# Fitting a helical minibinder to the strands of ribosomal protein bL9

An exposed β-sheet poses an awkward chemical problem: a binder must cover greasy side chains on a shallow surface without denying nearby polar groups their hydrogen bonds. The target here was large ribosomal subunit protein bL9 from Candidatus Vogelbacteria, and the binder was a 70-residue minibinder. Every structure and outcome below was computed, and none was measured.

Target: MKVILLKNVPRVGERYEIKEVAPGYARNILFRQNLALPVTPENLKKAKTWQAGRERERAGGEELAETAAKKLTGYTLPMLAKASAEGHLFAGLDKNEVVSALTKETGIKLTAEALALAKPIKSLGLHQLSARLTGGREVQFQILVSPEK

Starting binder: SMILNTVTTVSQIPKENPQPSDNLFRVVKIYLRAMGASEREIREIIREAGRRVGLSDEQVREMIDRVLAQ

Predicted starting complex, target first:
């Protein structure tokens, strides 16, 4: 019998694929565990609705990443840190602190893994950074670390 | 040490930073105030930074007016 998968099912198929399976397997495993639906006109309509919803979410995420890339390219993020008279930070600024400051100043949300920062920032002044966004885009921006009074 | 910090800040600005907005210069102004620069020193440093990124003399003057008016 043909079924519409609701989830990825190992050795059967991927989510929303139509697959032919043994009727007993469909009734006793797939339908009981909410892993698939029987192929009917009503269920095909539901599956199209669910696919459209996923496409809107995916397209929305891609639009946000493109908007973030345009805003972040060449942006200078102001950051405050406590430093010695020589300009050495008492505590380095790591990826998490940069991501938090970026969200606070611009509303752009990045994961710490998106930042190319091998070592914490340990000095005042201007620092060049890059981020790898969704879709593999790489953007470059700067931070300017000012002394906190 | 302020002279050293001023040279370091200007030298770190990329000459070919594509499309620097007023954002860069406003953040540099905040930095220089925090470092204790006078308003005259801040104006001169921001002017030099504007030239470094390729602004014309007129563009520099207009940018300074926008950035330092606040």
């Amino acid at each position: 019998m043909k079924v519409i998968l609701l989830k990825n099912v190992p050795r059967v198929g991927e989510r929303y694929e139509i697959k032919e399976v043994a009727p007993g397997y469909a009734r006793n495993i797939l339908f009981r565990q909410n892993l698939a639906l029987p192929v009917t006109p009503e269920n095909l309509k539901k599956a199209k609705t669910w696919q459209a919803g996923r496409e809107r979410e995916r397209a929305g995420g891609e639009e946000l990443a493109e908007t973030a890339a345009k805003k972040l390219t060449g942006y200078t993020l102001p950051m405050l840190a406590k430093a010695s008279a020589e300009g050495h930070l008492f505590a380095g600024l790591d990826k998490n602190e940069v991501v938090s400051a970026l969200t606070k100043e611009t509303g752009i949300k990045l994961t710490a893994e998106a930042l190319a920062l091998a070592k914490p920032i340990k000095s005042l002044g201007l620092h060049q950074l890059s981020a790898r966004l969704t879709g593999g885009r790489e953007v470059q921006f700067q931070i300017l670390v000012s002394p906190e009074k | 040490s302020m002279i050293l910090n001023t040279v370091t800040t200007v030298s770190q600005i990329p000459k070919e930073n594509p499309q620097p907005s007023d954002n860069l210069f406003r953040v540099v102004k905040i930095y220089l105030r925090a470092m204790g620069a006078s308003e005259r020193e801040i104006r001169e440093i921001i002017r030099e930074a504007g030239r470094r990124v390729g602004l014309s003399d007129e563009q520099v003057r207009e940018m300074i007016d926008r950035v330092l008016a606040q």

Residues numbered up to 70 below belong to the binder, and all higher numbers to the target. Initially, binder helix 2 ran from N23, beside target Y75 and T76, past V27 and Y31 over L144, to A34 and M35 at P147. Helix 1 reached L126 through Q12.

## Helix 1 and the surface around L144

Design 1 carried P14→Y and Y31→F, and predicted affinity went up sharply. Binder Y31 had contacted target G125, L144, V145 and S146. In a shifted pose, F31 kept L144 and S146, while M2 reached L124 and L24 left T76. Y14 made no lasting contact, where proline had grazed Q128 and Q142. Shedding a hydroxyl may have suited the greasy L144 surface, but the mutations were not tested separately. This became the running best.

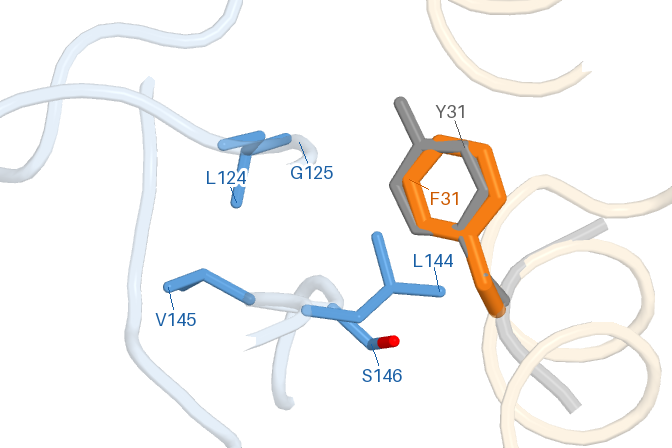
Y31→F near target L124, G125, L144 and S146, with the old side chain gray, the new one orange and target residues blue. The close-ups each come from a single predicted structure, whose polar contacts are dashed; some don't hold up in repeat predictions, and the text doesn't count them.

With V10→L and F31→M in design 2, predicted affinity fell steeply. V10 had only brushed target L126, whereas F31 had rested on L144 and S146. No reliable complex emerged, perhaps because flexible methionine could not replace a flat, rigid ring.

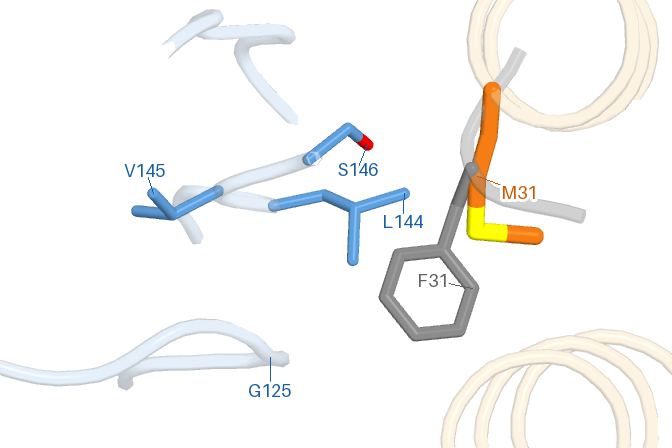
F31→M near target L144 and S146.

## Helix 2 at Y75 and T76

The complex of design 3, bearing T9→E, Q19→R and N23→H, was predicted to be about as tight as that of the running best. Like asparagine, H23 contacted target Y75 and hydrogen-bonded to the T76 backbone. It added a hydrogen bond to Y75, but both it and V27 lost their packing against T76. E9 took over threonine's contact with L126, and position 19 stayed off the target. The running best was retained.

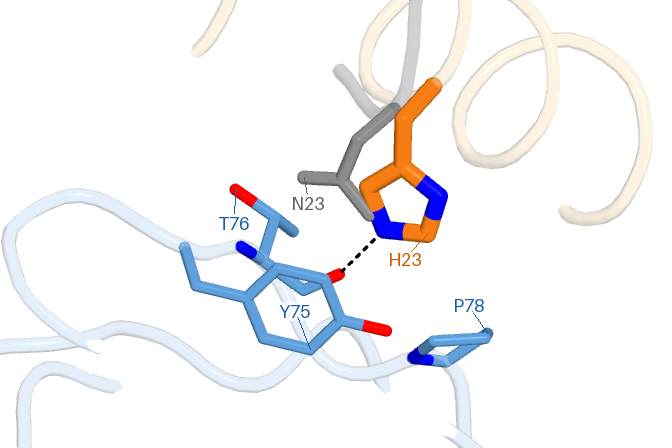
N23→H near target Y75 and T76.

With M2→I and N23→R in place, design 4 was expected to bind far worse. Its contacts did not explain this: I2 kept target L124 and added G87, while R23 kept the T76 backbone bond, hydrogen-bonded to Y75 and formed a salt bridge with E105. Exposed salt bridges often repay little of the cost of ordering and desolvating a long side chain.

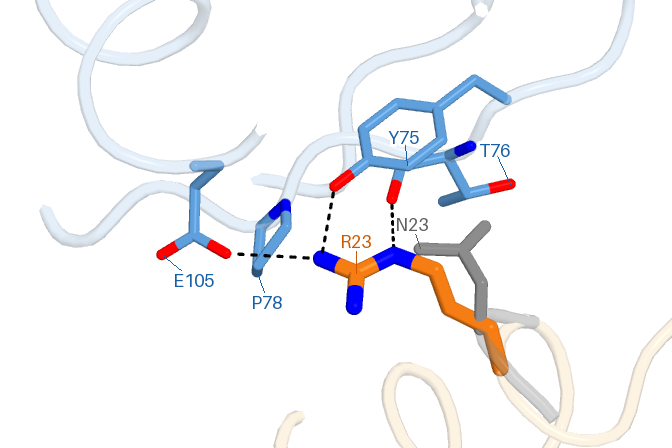
N23→R near target Y75, T76 and E105.

## The P78–L144 patch and its flanks

For design 5, with V27→F and F31→Y, the computed verdict was severe impairment. V27 had fitted against target T76, P78 and L144. In a shifted pose, F27 lay on P78 and L80, while Y31 left L144 for L80 and P147, hydrogen-bonding to the latter's backbone. A34 and M35 lost P147. The added bulk probably pushed helix 2 out of its seat.

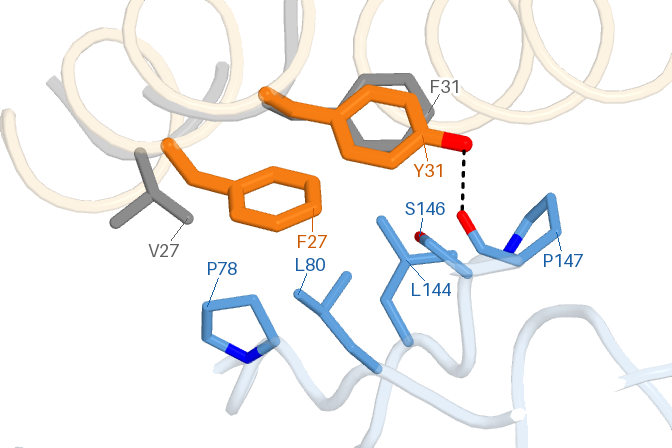
V27→F and F31→Y near target P78, L80, L144 and P147, with the old binder laid onto the new pose.

Design 6 combined T9→E, I13→M and N23→H, and predicted affinity went up. M13 settled against target Q142, which isoleucine had only skimmed. H23 kept Y75 and the T76 backbone bond, L24 replaced V27 against T76, and E9 loosened threonine's contact with L126. Comparison with design 3 suggested that methionine's reach helped, although those designs also differed at position 19. All three mutations were carried into the new running best.

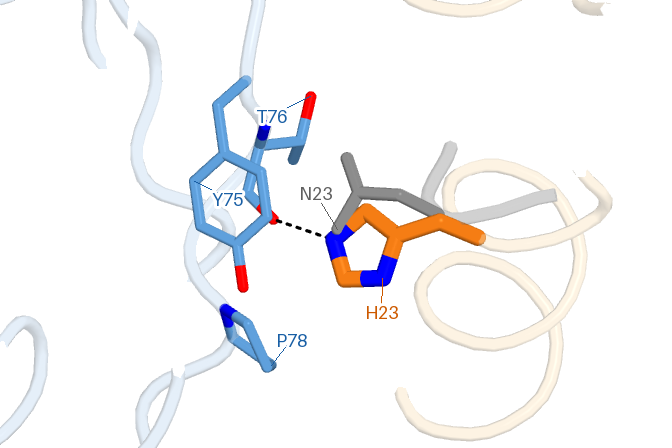
N23→H near target Y75 and T76.

With E9→M and F31→L in design 7, modelled affinity dropped sharply. E9 had been marginal at target L126, so suspicion fell on the loss of the ring over L144 and S146. Leucine is hydrophobic but lacks that broad face, and the binder could not be placed reliably.

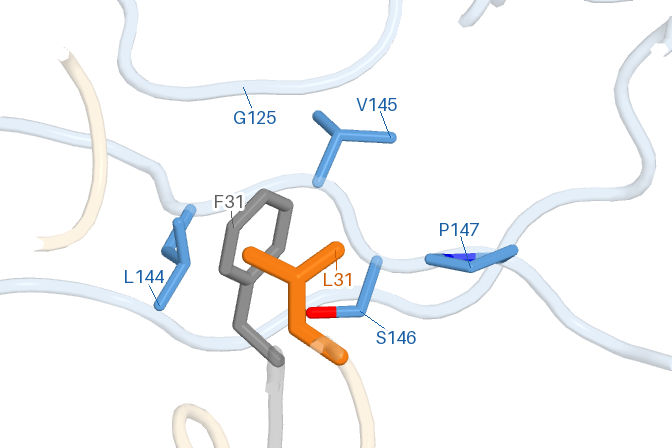
F31→L near target L144 and S146.

The complex of design 8, bearing V27→T and F31→M, was predicted to be much looser, and its geometry was uncertain. Both original residues had covered target L144. Threonine nearly matches valine in shape but would bring a hydroxyl to the nonpolar P78–L144 patch, possibly compounding the loss of the ring.

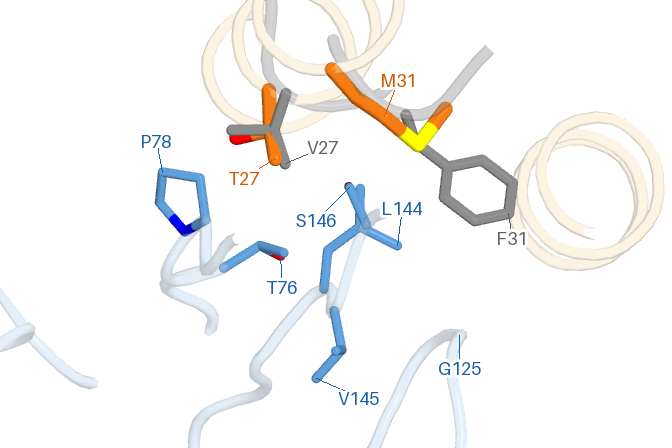
V27→T and F31→M near target P78, L144 and S146.

With T6→Q and H23→Y in place, design 9 was expected to bind far worse. T6 had sat against target G125, and H23 had bonded to the T76 backbone beside Y75. Either larger replacement might have crowded a close approach to the backbone, but there was no trustworthy pose to check.

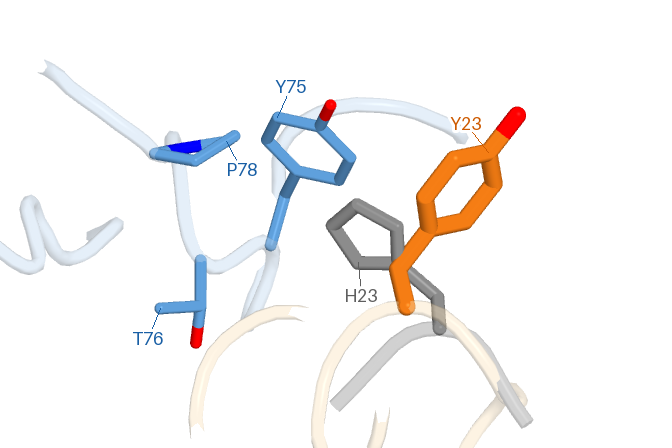
H23→Y near target Y75 and T76, with the variant laid onto the earlier design's pose.

For design 10, with V10→Q and L24→F, the computed verdict was impairment. F24 gave up leucine's contact with target T76, and Q10 merely brushed the nonpolar L126 and L144. V27 regained T76 and I30 reached P78, but T6 lost G125, suggesting a less favorable fit.

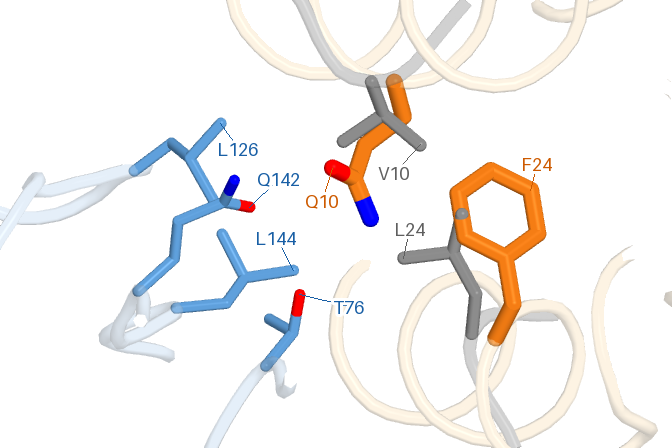
V10→Q and L24→F near target T76, L126 and L144.

## From P78 to L124 and P147

Design 11 carried E9→D, V27→F and M35→A, and predicted affinity went far down. No dependable pose was found. Position 9 had contributed little contact, but phenylalanine may have overfilled valine's place at target P78 and L144, and alanine was probably too short to span L124 and P147 as methionine had.

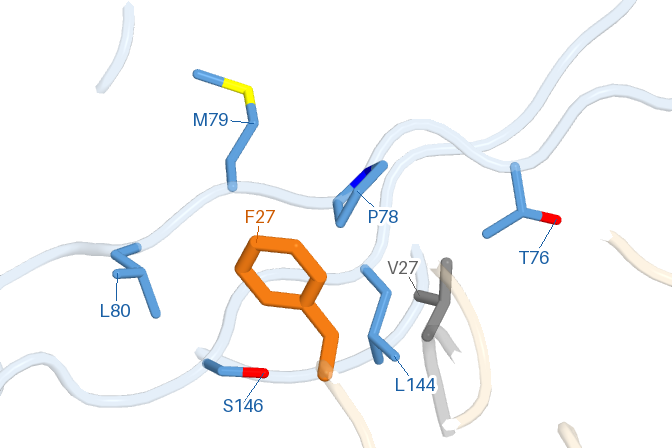
V27→F near target P78 and L144.

With M2→H, E9→R and M35→Y in design 12, predicted affinity fell heavily. H2 stayed against target L124, and R9 made firmer contact with L126 than glutamate had, including a backbone hydrogen bond. However, Y35 kept P147 but lost L124, and T6, M13 and L24 all lost their partners. One new bond apparently could not offset so much lost packing.

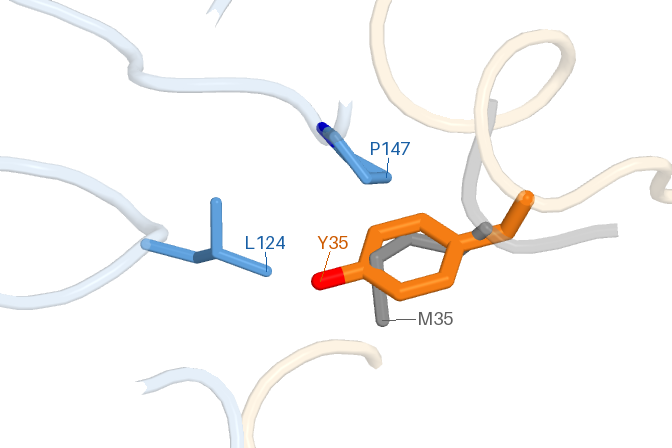
M35→Y near target L124 and P147.

The complex of design 13, bearing V10→F and V28→N, was modelled as much looser. F10 reached target L144, while N28 lost valine's faint contact there. Again T6, M13 and L24 disengaged, suggesting that the large ring had disturbed how the helices sat.

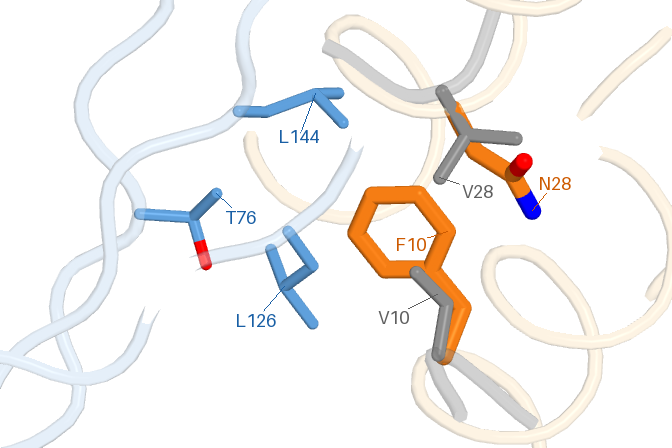
V10→F and V28→N near target L126 and L144.

With F31→L and M35→S in place, design 14 was expected to bind far worse, and no convincing complex appeared. Both mutations shrank side chains that had covered hydrophobic target residues, L144 for F31 and L124 and P147 for M35, probably leaving too little surface to bury.

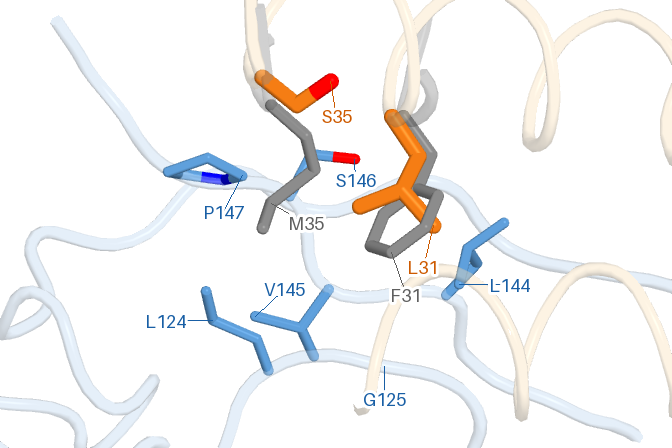
F31→L and M35→S near target L124, L144 and P147, with the variant laid onto the earlier design's pose.

## Along helix 2

For design 15, with M13→I, H23→N and E62→K, the computed verdict was essentially no change. I13 held target Q142, N23 preserved the T76 backbone bond, and position 62 stayed off the interface. Undoing two mutations from design 6 thus cost little, which left the source of that earlier gain uncertain. The running best stood.

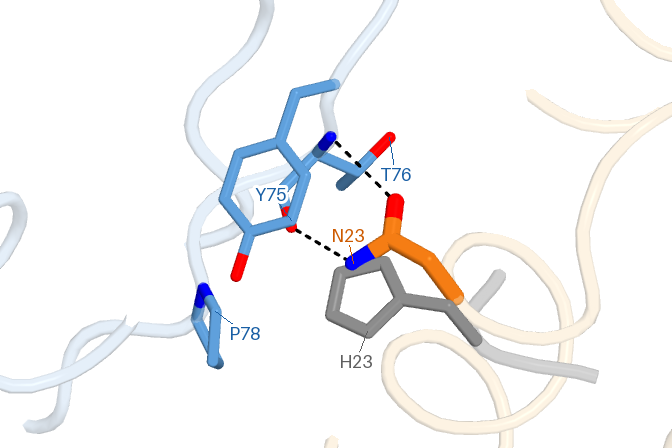
H23→N near target Y75 and T76.

Design 16 combined L24→I and V27→Y, and predicted affinity went sharply down. L24 had leaned on target T76, and V27 on P78 and L144. The pose became unreliable, consistent with a ring being too large at position 27, although the altered branching at 24 could have contributed.

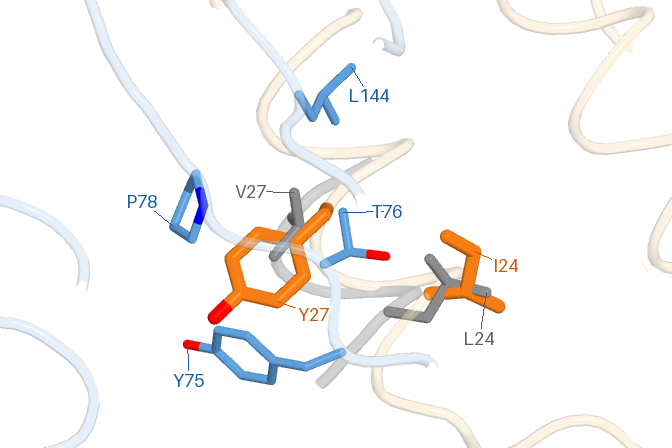
L24→I and V27→Y near target T76, P78 and L144.

With E9→L, H23→N and V28→S in design 17, predicted affinity stayed about level. L9 lay more firmly against target L126 than glutamate had, N23 kept the backbone bond, and S28 skimmed L144 just as valine had. V27 replaced L24 against T76. These positions seemed tolerant of such swaps, but none was carried forward.

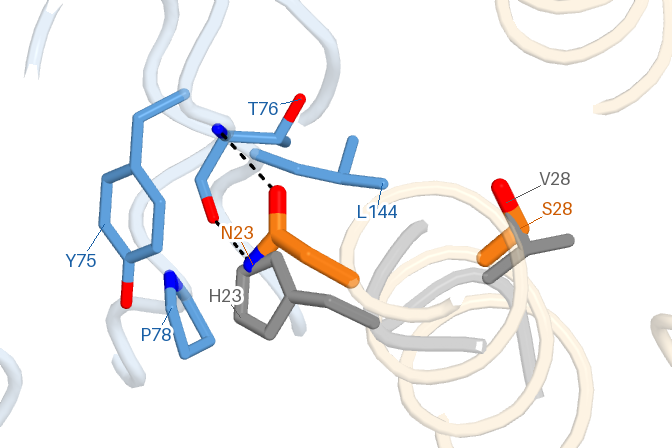
H23→N and V28→S near target Y75, T76 and L144.

The complex of design 18, bearing M13→L, I30→L and F31→S, was predicted to be far looser, with no credible pose. M13 had contacted target Q142 and I30 had grazed S146. Those swaps were conservative, so the likelier cause was replacing the ring over L144 with small, polar serine.

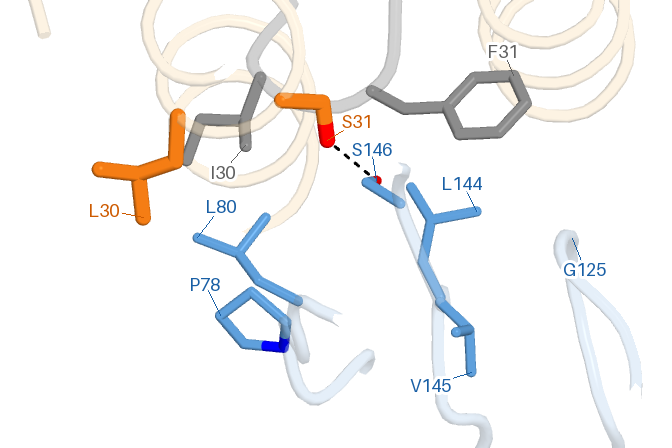
I30→L and F31→S near target L144 and S146.

## What the site asked of a binder

The overall best was design 6, carrying T9→E, I13→M, P14→Y, N23→H and Y31→F. Its interface was confidently modelled, and it was predicted to bind far better than the starting binder.

Final binder: SMILNTVTEVSQMYKENPQPSDHLFRVVKIFLRAMGASEREIREIIREAGRRVGLSDEQVREMIDRVLAQ

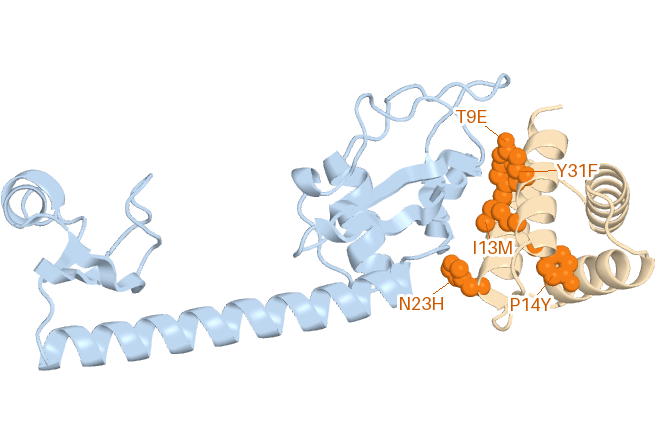
The whole final complex, with the target pale blue, the binder pale orange and side chains that differ from the start as orange spheres.

The predictions favored a hydrophobic core on helix 2: compact valine at 27 against target P78 and L144, phenylalanine at 31 over L144 and S146, and A34 with flexible M35 at P147, the methionine also reaching L124. At position 23 they favored asparagine or histidine, hydrogen-bonded to the T76 backbone beside Y75. L24 at T76, M2 at L124, T6 at G125 and methionine or isoleucine at 13 against Q142 completed the rim, while positions 9 and 28 allowed some variety.

Because mutations always came in groups, the warnings rested on patterns. The predictions argued against replacing F31, putting a ring or a polar group at 27, changing M35, or enlarging positions 10 and 23 much. Above all, they favored preserving the close fit around L144 over adding hydrogen bonds or salt bridges at its edges.